How a nanobody holds UPF0102 protein LY60_00776: questions and answers on successive substitutions

Target, MDHKNKGYEYEKIAEKYLMENNFIVKHKNFLCRLGEIDIIAEKDGVTHFIEVKGRINTKNGYPREAVTPYKQRRIISAAKYYLMQIGRDDIFCQFDVVEIIKEENSINIVENAFWLSS
Starting nanobody, QVQLQESGGGLVQAGGSLRLSCAASGHTSSIRNIGWFRQAPGKEREFVGAIIWKKGTTSYADSVKDRFTISRDNAKNTVYLEMNNLKPEDTAVYYCAALRDPLRPFDRAGGYDYWGQGTQVTVSS

Structure prediction before any mutation:
């Protein structure tokens, strides 16, 4: 199976789940020179920077465990750029992972999965 | 450095109201938001709510939504927590905290840089 097709499929599943859970999806595949964010969404006045991770099963660990420090830094850098671009540096935000495990038909949001270290 | 001082705690009967204050001093221009947390005996600190320092946007924990209101007096560098329809389970030491960086978790104690000493709120049944 083409890895790009799997990633696209997981992102579509995540978007649908977020909308069903009262998120407003603002951006998909937000890209800048410093990094990228799979989904930027808002709910209850909080901006969520979301990484989508999917696996067929949990044999090799949970999807949230696969967001490497390098990937985290790229997402955080893209989030900084997004905040600067929209002129908003005084909003609530957080970094989440949407986990998808296909064999279990499970979708979960891991809230505050990572953050900027001091 | 930012210094925070809570006040307004006390004993109140269930169904009653209290207003807590959090007075900020020092480098208050560095504050991005003020958070309120509470800690009941034997439990971990729990997020109550937060307010964005400049804009006044608020976010609340589900358990207190509709009963608690956070506001700010710009002239006094003071944030208020108005608590209504208090229940015995609201009994705790209440802390205010200041967060400087918007990319740190606003709803977790670990995201906060500066803390007050706490004020006791006791709600009798």
């Amino acid at each position: 199976m083409d890895h790009k097709n799997k990633g696209y499929e997981y992102e579509k599943i995540a978007e649908k789940y977020l909308m069903e859970n009262n998120f407003i999806v603002k951006h998909k595949n937000f890209l800048c020179r410093l990094g990228e964010i799979d989904i930027i969404a808002e709910k209850d006045g909080v901006t969520h920077f979301i990484e989508v991770k999917g696996r067929i099963n949990t044999k090799n660990g949970y999807p949230r465990e696969a967001v490497t420090p390098y990937k985290q830094r790229r997402i955080i850098s893209a989030a900084k750029y997004y905040l600067m671009q929209i002129g908003r540096d005084d909003i609530f935000c957080q970094f989440d992972v949407v986990e998808i495990i296909k064999e279990e038909n499970s979708i979960n949001i891991v809230e505050n999965a990572f953050w900027l270290s001091s | 450095q930012v210094q925070l001082q809570e006040s307004g705690g006390g004993l109140v009967q269930a169904g009653g109201s209290l207003r807590l204050s959090c007075a900020a001093s020092g480098h208050t221009s560095s504050i991005r938001n003020i958070g309120w947390f509470r800690q009941a005996p034997g439990k971990e600190r729990e997020f109550v709510g937060a307010i964005i320092w400049k804009k006044g946007t608020t976010s609340y924990a589900d358990s207190v939504k509709d009963r608690f209101t956070i506001s700010r007096d710009n002239a006094k560098n003071t944030v208020y927590l108005e608590m209504n329809n208090l229940k015995p389970e609201d009994t705790a030491v209440y802390y205010c905290a200041a967060l400087r960086d918007p990319l740190r978790p606003f709803d977790r104690a670990g995201g906060y840089d500066y803390w007050g000493q706490g004020t006791q709120v006791t709600v009798s049944s």

Where does the nanobody sit? The target is UPF0102 protein LY60_00776 from Bacillota, and the sequence shown may be only one domain of it. The site mixes greasy and charged surface. Its loops supply R88, D89, D90, I91 and F92, along with N112 and the end of the chain from W115 to S118. Strands add V46, F49, C93 and F95, and helices add I76, A79, K80 and L83. Residues are numbered sequentially along each chain, not by an antibody scheme.

How does the starting nanobody meet this site? In CDR1, R32 forms a salt bridge with target D89 and N33 packs against F92. In CDR2, A50, I52, T57 and S59 also lie against F92, while K55 rests on D90. In CDR3, L103 sits among K80, L83, F95 and L116, F106 covers V46 and F92, P105 meets W115, and D107 and R108 reach N112.

How firm is the evidence? The structures and the direction of every binding change are computer predictions, and no measurement has confirmed them. Each design below is compared with the best one so far, called the template, which at first is the starting nanobody.

Do T to S at position 58 and F to L at position 106, made together, strengthen how the binder holds onto the target?
Result: No, binding is predicted to get much weaker, so the template stays as it is. T58, in CDR2, has only a slight contact with target F92, whereas F106, in CDR3, packs on V46 and F92. The model settles on no reliable placement for this design, so there are no new contacts to compare. Leucine is smaller than phenylalanine and may cover F92 less well, but the pair cannot show which substitution matters.

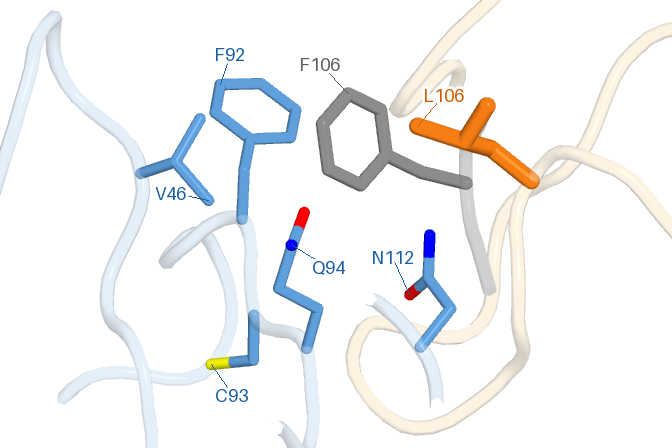
Position 106 with F106L, drawn with target residues V46, F92, C93, Q94 and N112; the old side chain is gray, the new one orange and the target's residues blue. The close-ups each come from a single predicted structure, whose polar contacts are dashed; the text follows the consensus of the predictions, so the two can differ.

Is the variant with F to V at position 106 a stronger or weaker binder than the template?
Result: Much weaker, by prediction, and the template is kept. This design tests the CDR3 position alone. The phenylalanine lies against target V46 and F92, and with valine the modelled complex is too uncertain to read contacts from. Valine is smaller and has no aromatic ring, so a likely reason is that it leaves F92 with too little to pack against.

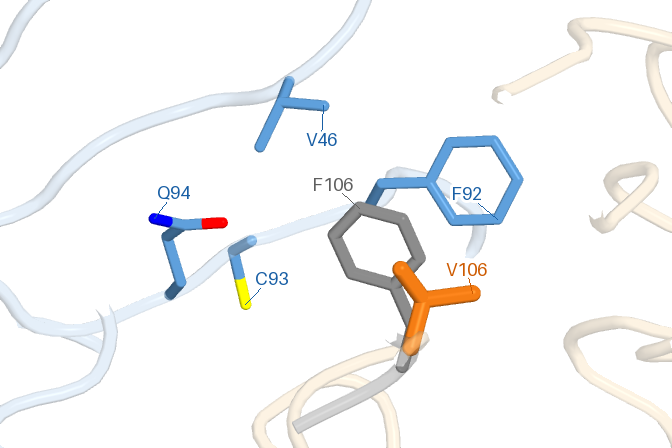
Position 106 with F106V, alongside target residues V46, F92, C93 and Q94.

How does A to I at position 50 alter the way the binder recognises the target?
Result: Recognition is predicted to worsen greatly, and alanine stays in the template. A50 belongs to CDR2 and packs its small side chain on target F92. With isoleucine, the model gives no trustworthy arrangement of the two proteins. Isoleucine is considerably bulkier, so it may need more room than this spot beside F92 allows.

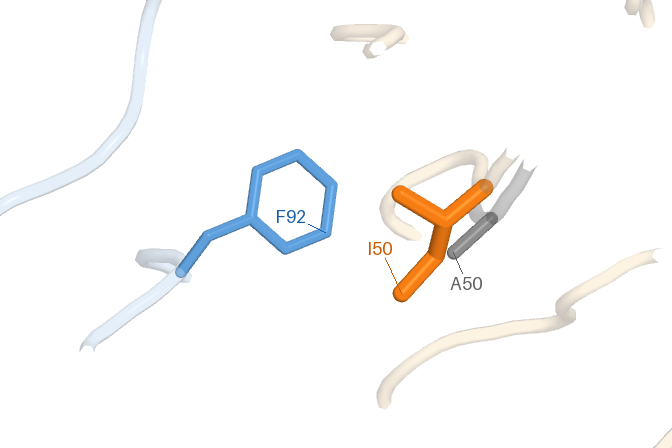
Position 50 with A50I, next to target residue F92.

Does R to G at position 104 strengthen how the binder holds onto the target?
Result: No, predicted binding stays roughly where it was, and the template does not change. R104, in CDR3, packs on target S118. Glycine gives that up and only grazes C93, while R32 of the binder loses its packing on D89. The arginine's contact with a small serine probably contributes little, which would explain why losing it costs so little.

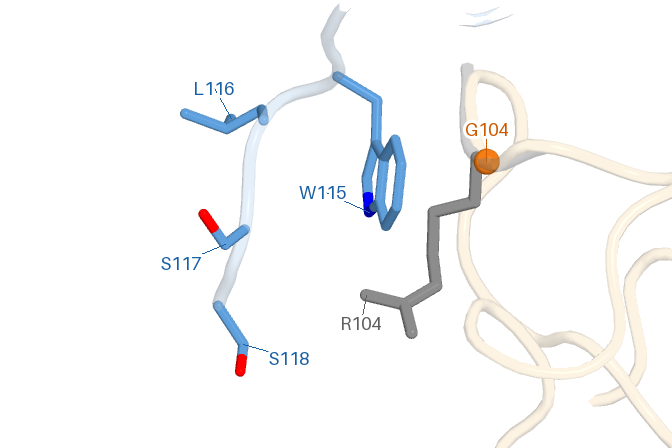
Position 104 with R104G, shown with target residues W115, L116, S117 and S118.

Is the variant with R to L at position 32 and L to P at position 103 a stronger or weaker binder than the template?
Result: Much weaker, the prediction says, so neither substitution is carried forward. In the template, CDR1's R32 has a salt bridge and a hydrogen bond to target D89, and CDR3's L103 packs on K80, L83, F95 and L116. The new complex is not modelled with any confidence. Leucine has no charge to offer D89, and proline is smaller than the leucine it replaces, so either change could do harm. Made together, they cannot be told apart.

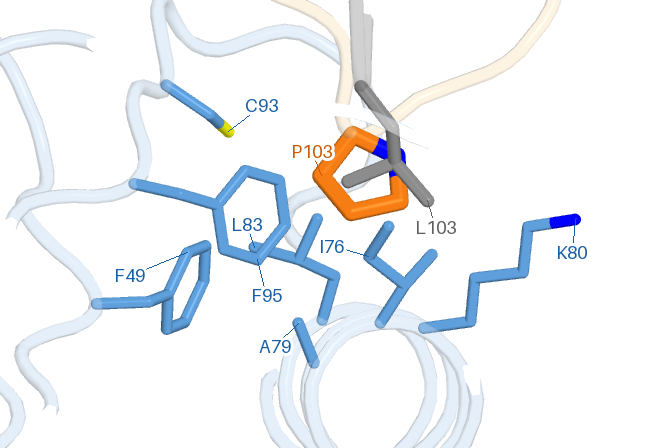
Position 103 with L103P, among target residues F49, I76, A79, K80, L83, C93 and F95.

How does K to R at position 55 alter the way the binder recognises the target?
Result: Recognition is predicted to improve, and R55 joins the template. The lysine, in CDR2, packs on target D90. The arginine keeps that contact and adds a salt bridge with D90, though it also lies close to R88, which carries the same charge. In CDR3, P102 now reaches D89, and L103 reaches A79 and C93. The opposite charges of R55 and D90 probably outweigh the unfavorable closeness to R88.

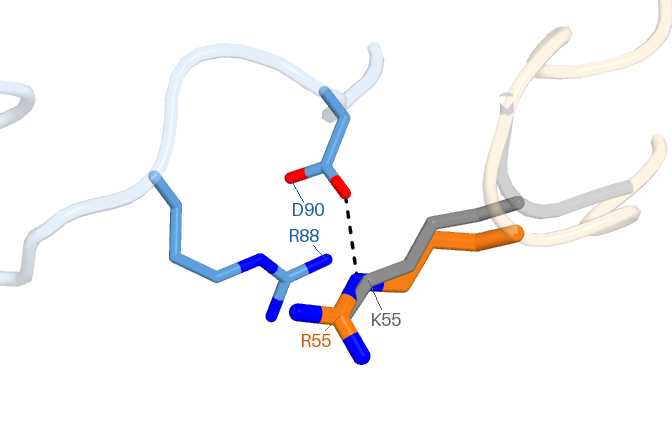
Position 55 with K55R, facing target residues R88 and D90.

Do R to D at position 55 and F to K at position 106, made together, strengthen how the binder holds onto the target?
Result: No, binding is predicted to stay about level, so the template keeps R55 and F106. In CDR2, the aspartate trades the salt bridge with target D90 for one with R88, and now sits near the like charge of D90. In CDR3, the lysine still packs on F92 but loses V46. R32 gains a hydrogen bond to the backbone of D89. Swapping one charge pairing for another may help to balance the result, but the separate effects are unknown.

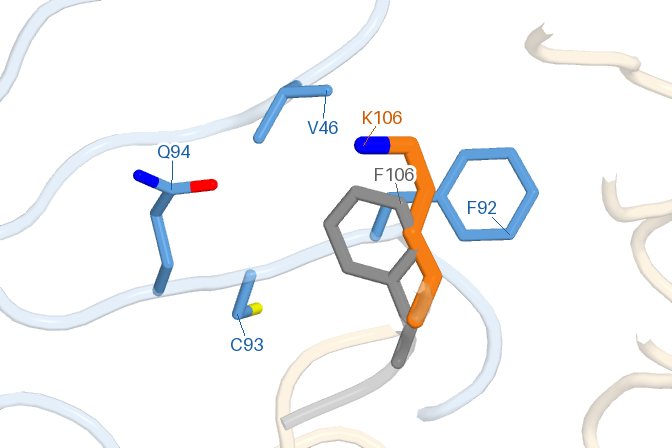
Position 106 with F106K, near target residues V46, F92, C93 and Q94.

Is the variant with L to Y at position 103 and F to I at position 106 a stronger or weaker binder than the template?
Result: Much weaker, as predicted, and both CDR3 residues are retained. L103 nestles among target residues A79, K80, L83, C93, F95 and L116, while F106 packs on V46 and F92. The model cannot place the altered nanobody reliably, so the new contacts are unknown. Tyrosine brings a polar group to a largely greasy area, and isoleucine lacks the ring of phenylalanine. Either could contribute, and this design does not separate them.

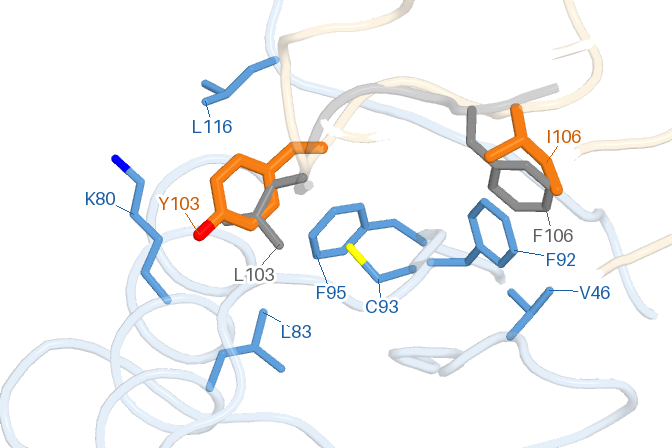
Positions 103 and 106 with L103Y and F106I, drawn with target residues V46, K80, L83, F92, C93, F95 and L116.

How does T to W at position 57 alter the way the binder recognises the target?
Result: Recognition is predicted to worsen, and the threonine is kept. T57, in CDR2, packs on target F92. The tryptophan, despite its greater size, makes only faint contact with F92 and R88. The large ring system probably does not fit well here, so its extra surface goes unused.

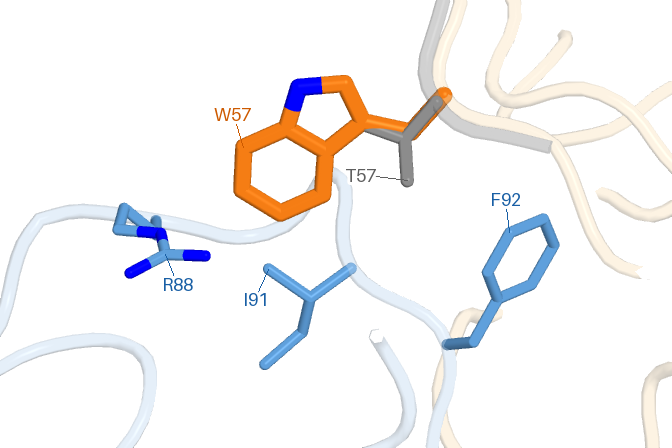
Position 57 with T57W, beside target residues R88, I91 and F92.

Does D to Y at position 101 strengthen how the binder holds onto the target?
Result: No, binding is predicted to get weaker, and D101 remains in the template. This CDR3 aspartate only brushes target L116, and the tyrosine has no lasting contact with the target at all. Nearby, L103 no longer packs on C93. These are small losses, and they do not fully explain the drop.

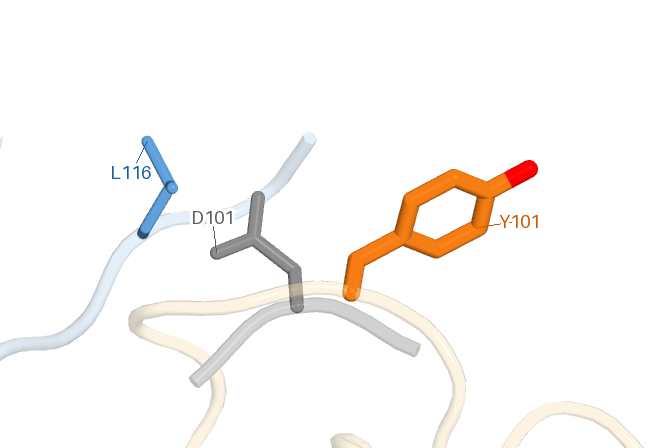
Position 101 with D101Y, near target residue L116.

Is the variant with P to M at position 105 a stronger or weaker binder than the template?
Result: Much weaker, according to the prediction, so the proline stays for now. P105, in CDR3, packs on target W115. The methionine keeps that contact and also reaches N112, which by itself would look like a gain. The contacts therefore do not explain the loss, and the cause remains open.

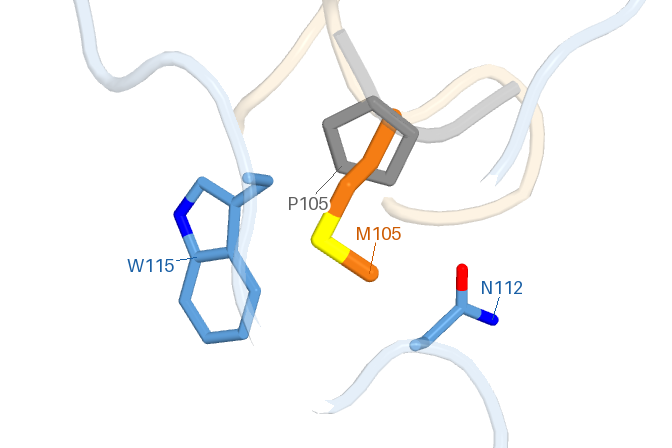
Position 105 with P105M, with target residues N112 and W115.

How do I to V at position 51 and F to V at position 106, made together, alter the way the binder recognises the target?
Result: Recognition is predicted to worsen greatly, and neither valine is carried forward. I51, in CDR2, touches target F92 only lightly, and V51 does the same. In CDR3, V106 still packs on F92 but loses V46. Elsewhere, R32 loses its salt bridge with D89, P102 its contact with L83, and L103 its contact with C93. The smaller side chain at position 106 may loosen the fit, though the share due to position 51 is not isolated.

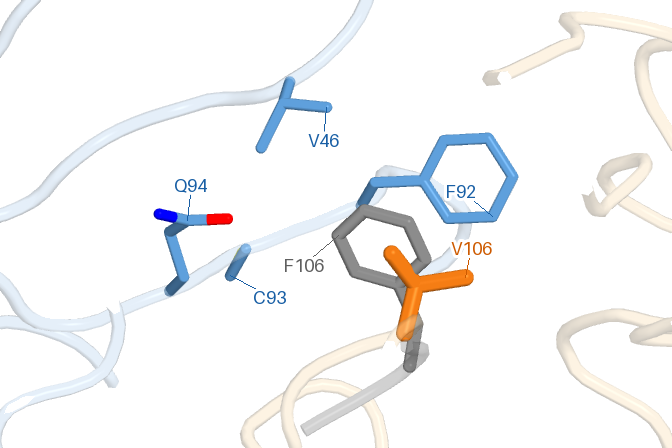
Position 106 with F106V, shown with target residues V46, F92, C93 and Q94.

Does S to W at position 59 strengthen how the binder holds onto the target?
Result: No, predicted binding is about the same, and S59 stays. The serine, in CDR2, packs on target F92. The tryptophan keeps that contact and spreads onto D44 and V46. The site appears to have room for a large aromatic side chain here, but the contacts do not show why the added surface brings no benefit.

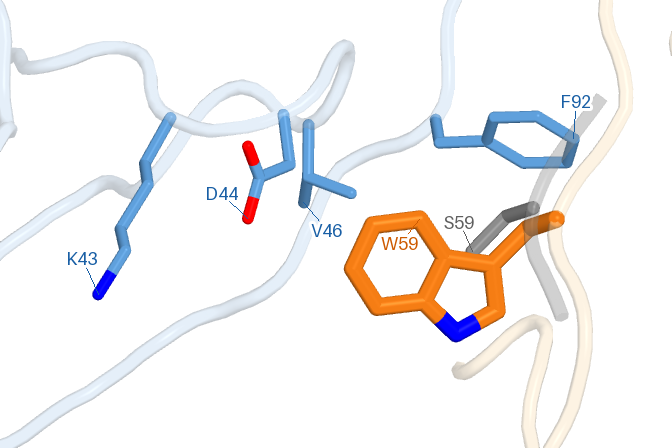
Position 59 with S59W, around target residues K43, D44, V46 and F92.

Is the variant with T to I at position 58 a stronger or weaker binder than the template?
Result: Weaker, by prediction, so the threonine is kept. Both side chains only skim target F92 from CDR2, and the visible changes lie elsewhere. R32 loses its salt bridge with D89 and gains a hydrogen bond to the backbone of I91. R55 moves away from R88 and forms a salt bridge with D89. Isoleucine is greasier than threonine, but its own contact hardly differs, so the link to these shifts is unclear.

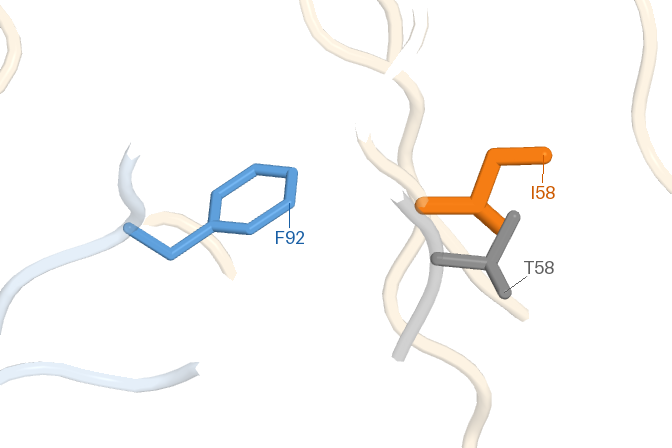
Position 58 with T58I, close to target residue F92.

How does L to Y at position 103 alter the way the binder recognises the target?
Result: Recognition is predicted to worsen, and L103 remains. This design tests the CDR3 position without any second change. The tyrosine keeps target K80, L83, C93 and F95 but gives up A79 and L116. R32 also loses its packing and salt bridge with D89, gaining only a hydrogen bond to the backbone of I91, and R55 no longer packs on R88. Tyrosine is larger and more polar than leucine, which probably suits this mostly greasy spot less well.

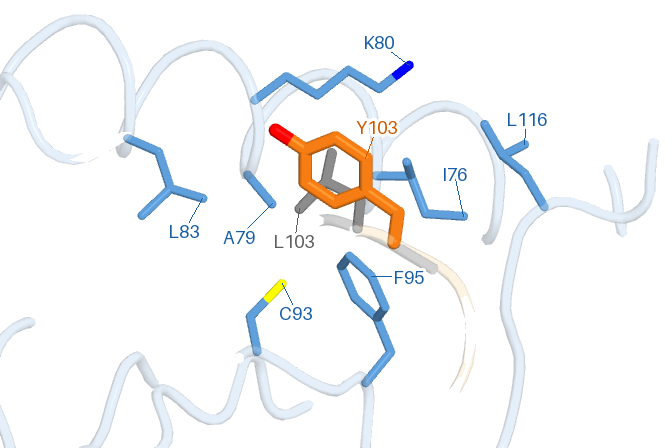
Position 103 with L103Y, among target residues I76, A79, K80, L83, C93, F95 and L116.

Do R to K at position 32 and P to I at position 102, made together, strengthen how the binder holds onto the target?
Result: Yes, binding is predicted to strengthen, and both K32 and I102 join R55 in the template. In CDR1, the lysine keeps the salt bridge with target D89. In CDR3, the isoleucine holds on to L83 and D89 and adds C93. K54 gains a salt bridge with D89, and the backbones of L103 and L116 form a hydrogen bond. Against this, N33 loses F92, and L103 loses A79 and C93. The added greasy contact and charge pairing may account for the gain, but the credit cannot be divided between the two substitutions.

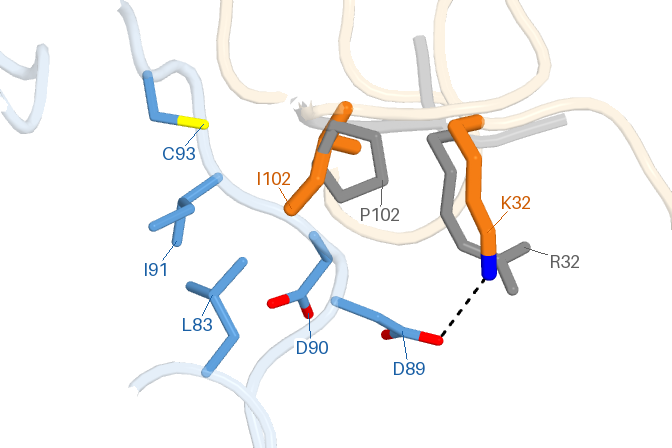
Positions 32 and 102 with R32K and P102I, facing target residues L83, D89, D90, I91 and C93.

Is the variant with R to G at position 108 a stronger or weaker binder than the template?
Result: Much weaker, the model predicts, and R108 is kept. This CDR3 arginine packs on target N112, and glycine leaves no steady contact in its place. L103 also stops packing on L116, while T57 gains a contact with F92. Glycine has no side chain to reach across to the target, which is the likeliest reason for the loss.

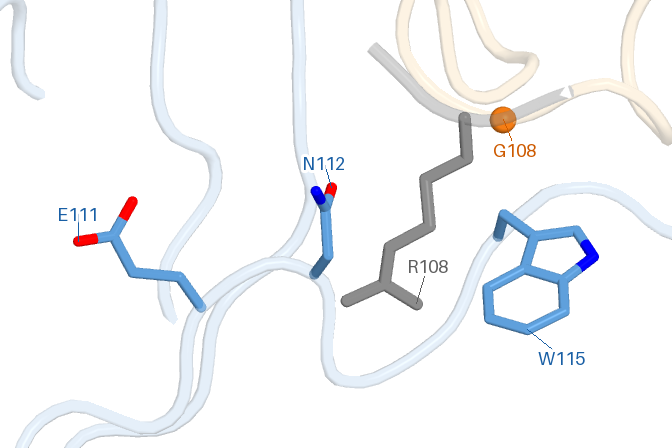
Position 108 with R108G, near target residues E111, N112 and W115.

How does P to G at position 105 alter the way the binder recognises the target?
Result: Recognition is predicted to improve, and G105 enters the template. The proline's packing on target W115 disappears, and the glycine makes no lasting contact of its own. Its neighbor R108 now packs on W115 instead of N112, while N33 and T57 both pack on F92. Glycine's small size may leave space for R108 beside W115.

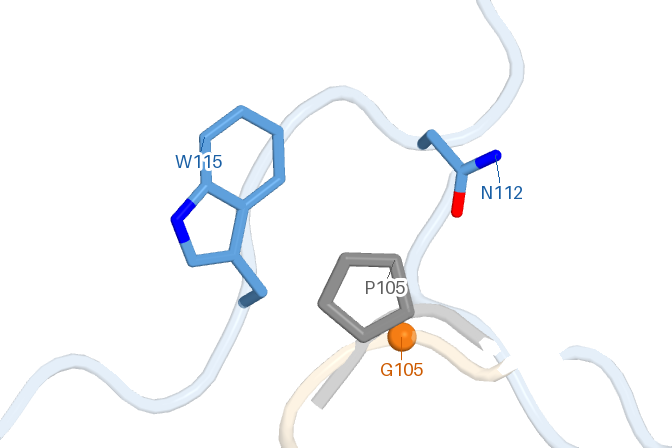
Position 105 with P105G, alongside target residues N112 and W115.

Which design is the best overall? It is this last one, which carries K32, R55, I102 and G105 and is predicted to bind far better than the starting nanobody.
Final nanobody, QVQLQESGGGLVQAGGSLRLSCAASGHTSSIKNIGWFRQAPGKEREFVGAIIWKRGTTSYADSVKDRFTISRDNAKNTVYLEMNNLKPEDTAVYYCAALRDILRGFDRAGGYDYWGQGTQVTVSS

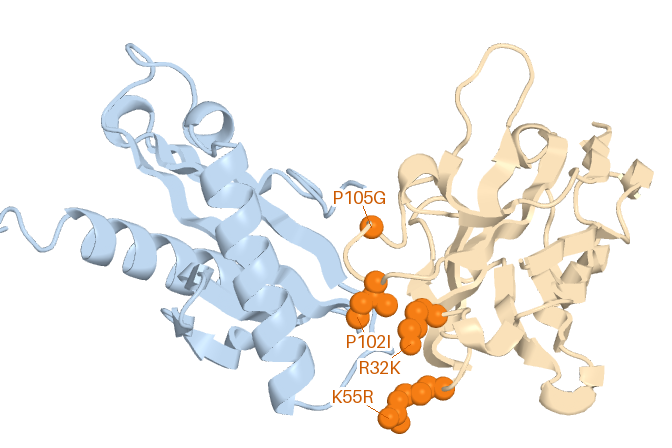
The whole final complex, with the target in pale blue, the binder in pale orange and the side chains that differ from the start as orange spheres.

What does this target want from a binder? The predictions favor positive charge facing D89 and D90. In the final design K32 and K54 pair with D89, and R55 pairs with D90. Arginine is preferred to lysine at position 55. Aspartate there held level, but only alongside a change at position 106. Losing the charge at position 32 is a risk, though leucine was tried only together with L103P.

What should cover the greasy surface? Leucine suits position 103, among K80, L83, F95 and L116, and tyrosine there is predicted to be weaker. Phenylalanine is the safest choice at position 106, against V46, F92 and C93. Valine alone is much weaker, leucine and isoleucine did poorly in pairs, and lysine held level beside R55D, so the ring may not be indispensable. Isoleucine at position 102 fits L83 and C93, but its benefit is not separated from that of K32.

Where does size matter? Around F92, the predictions favor a small alanine at position 50 and threonine at positions 57 and 58, and disfavor A50I, T57W and T58I. Position 59 tolerates tryptophan without gaining from it. Near W115, glycine at position 105 is favored over proline, and methionine is best avoided. R108 should keep its long side chain, since glycine there is predicted to be costly. D101 is better left alone than changed to tyrosine, while position 104 seems forgiving.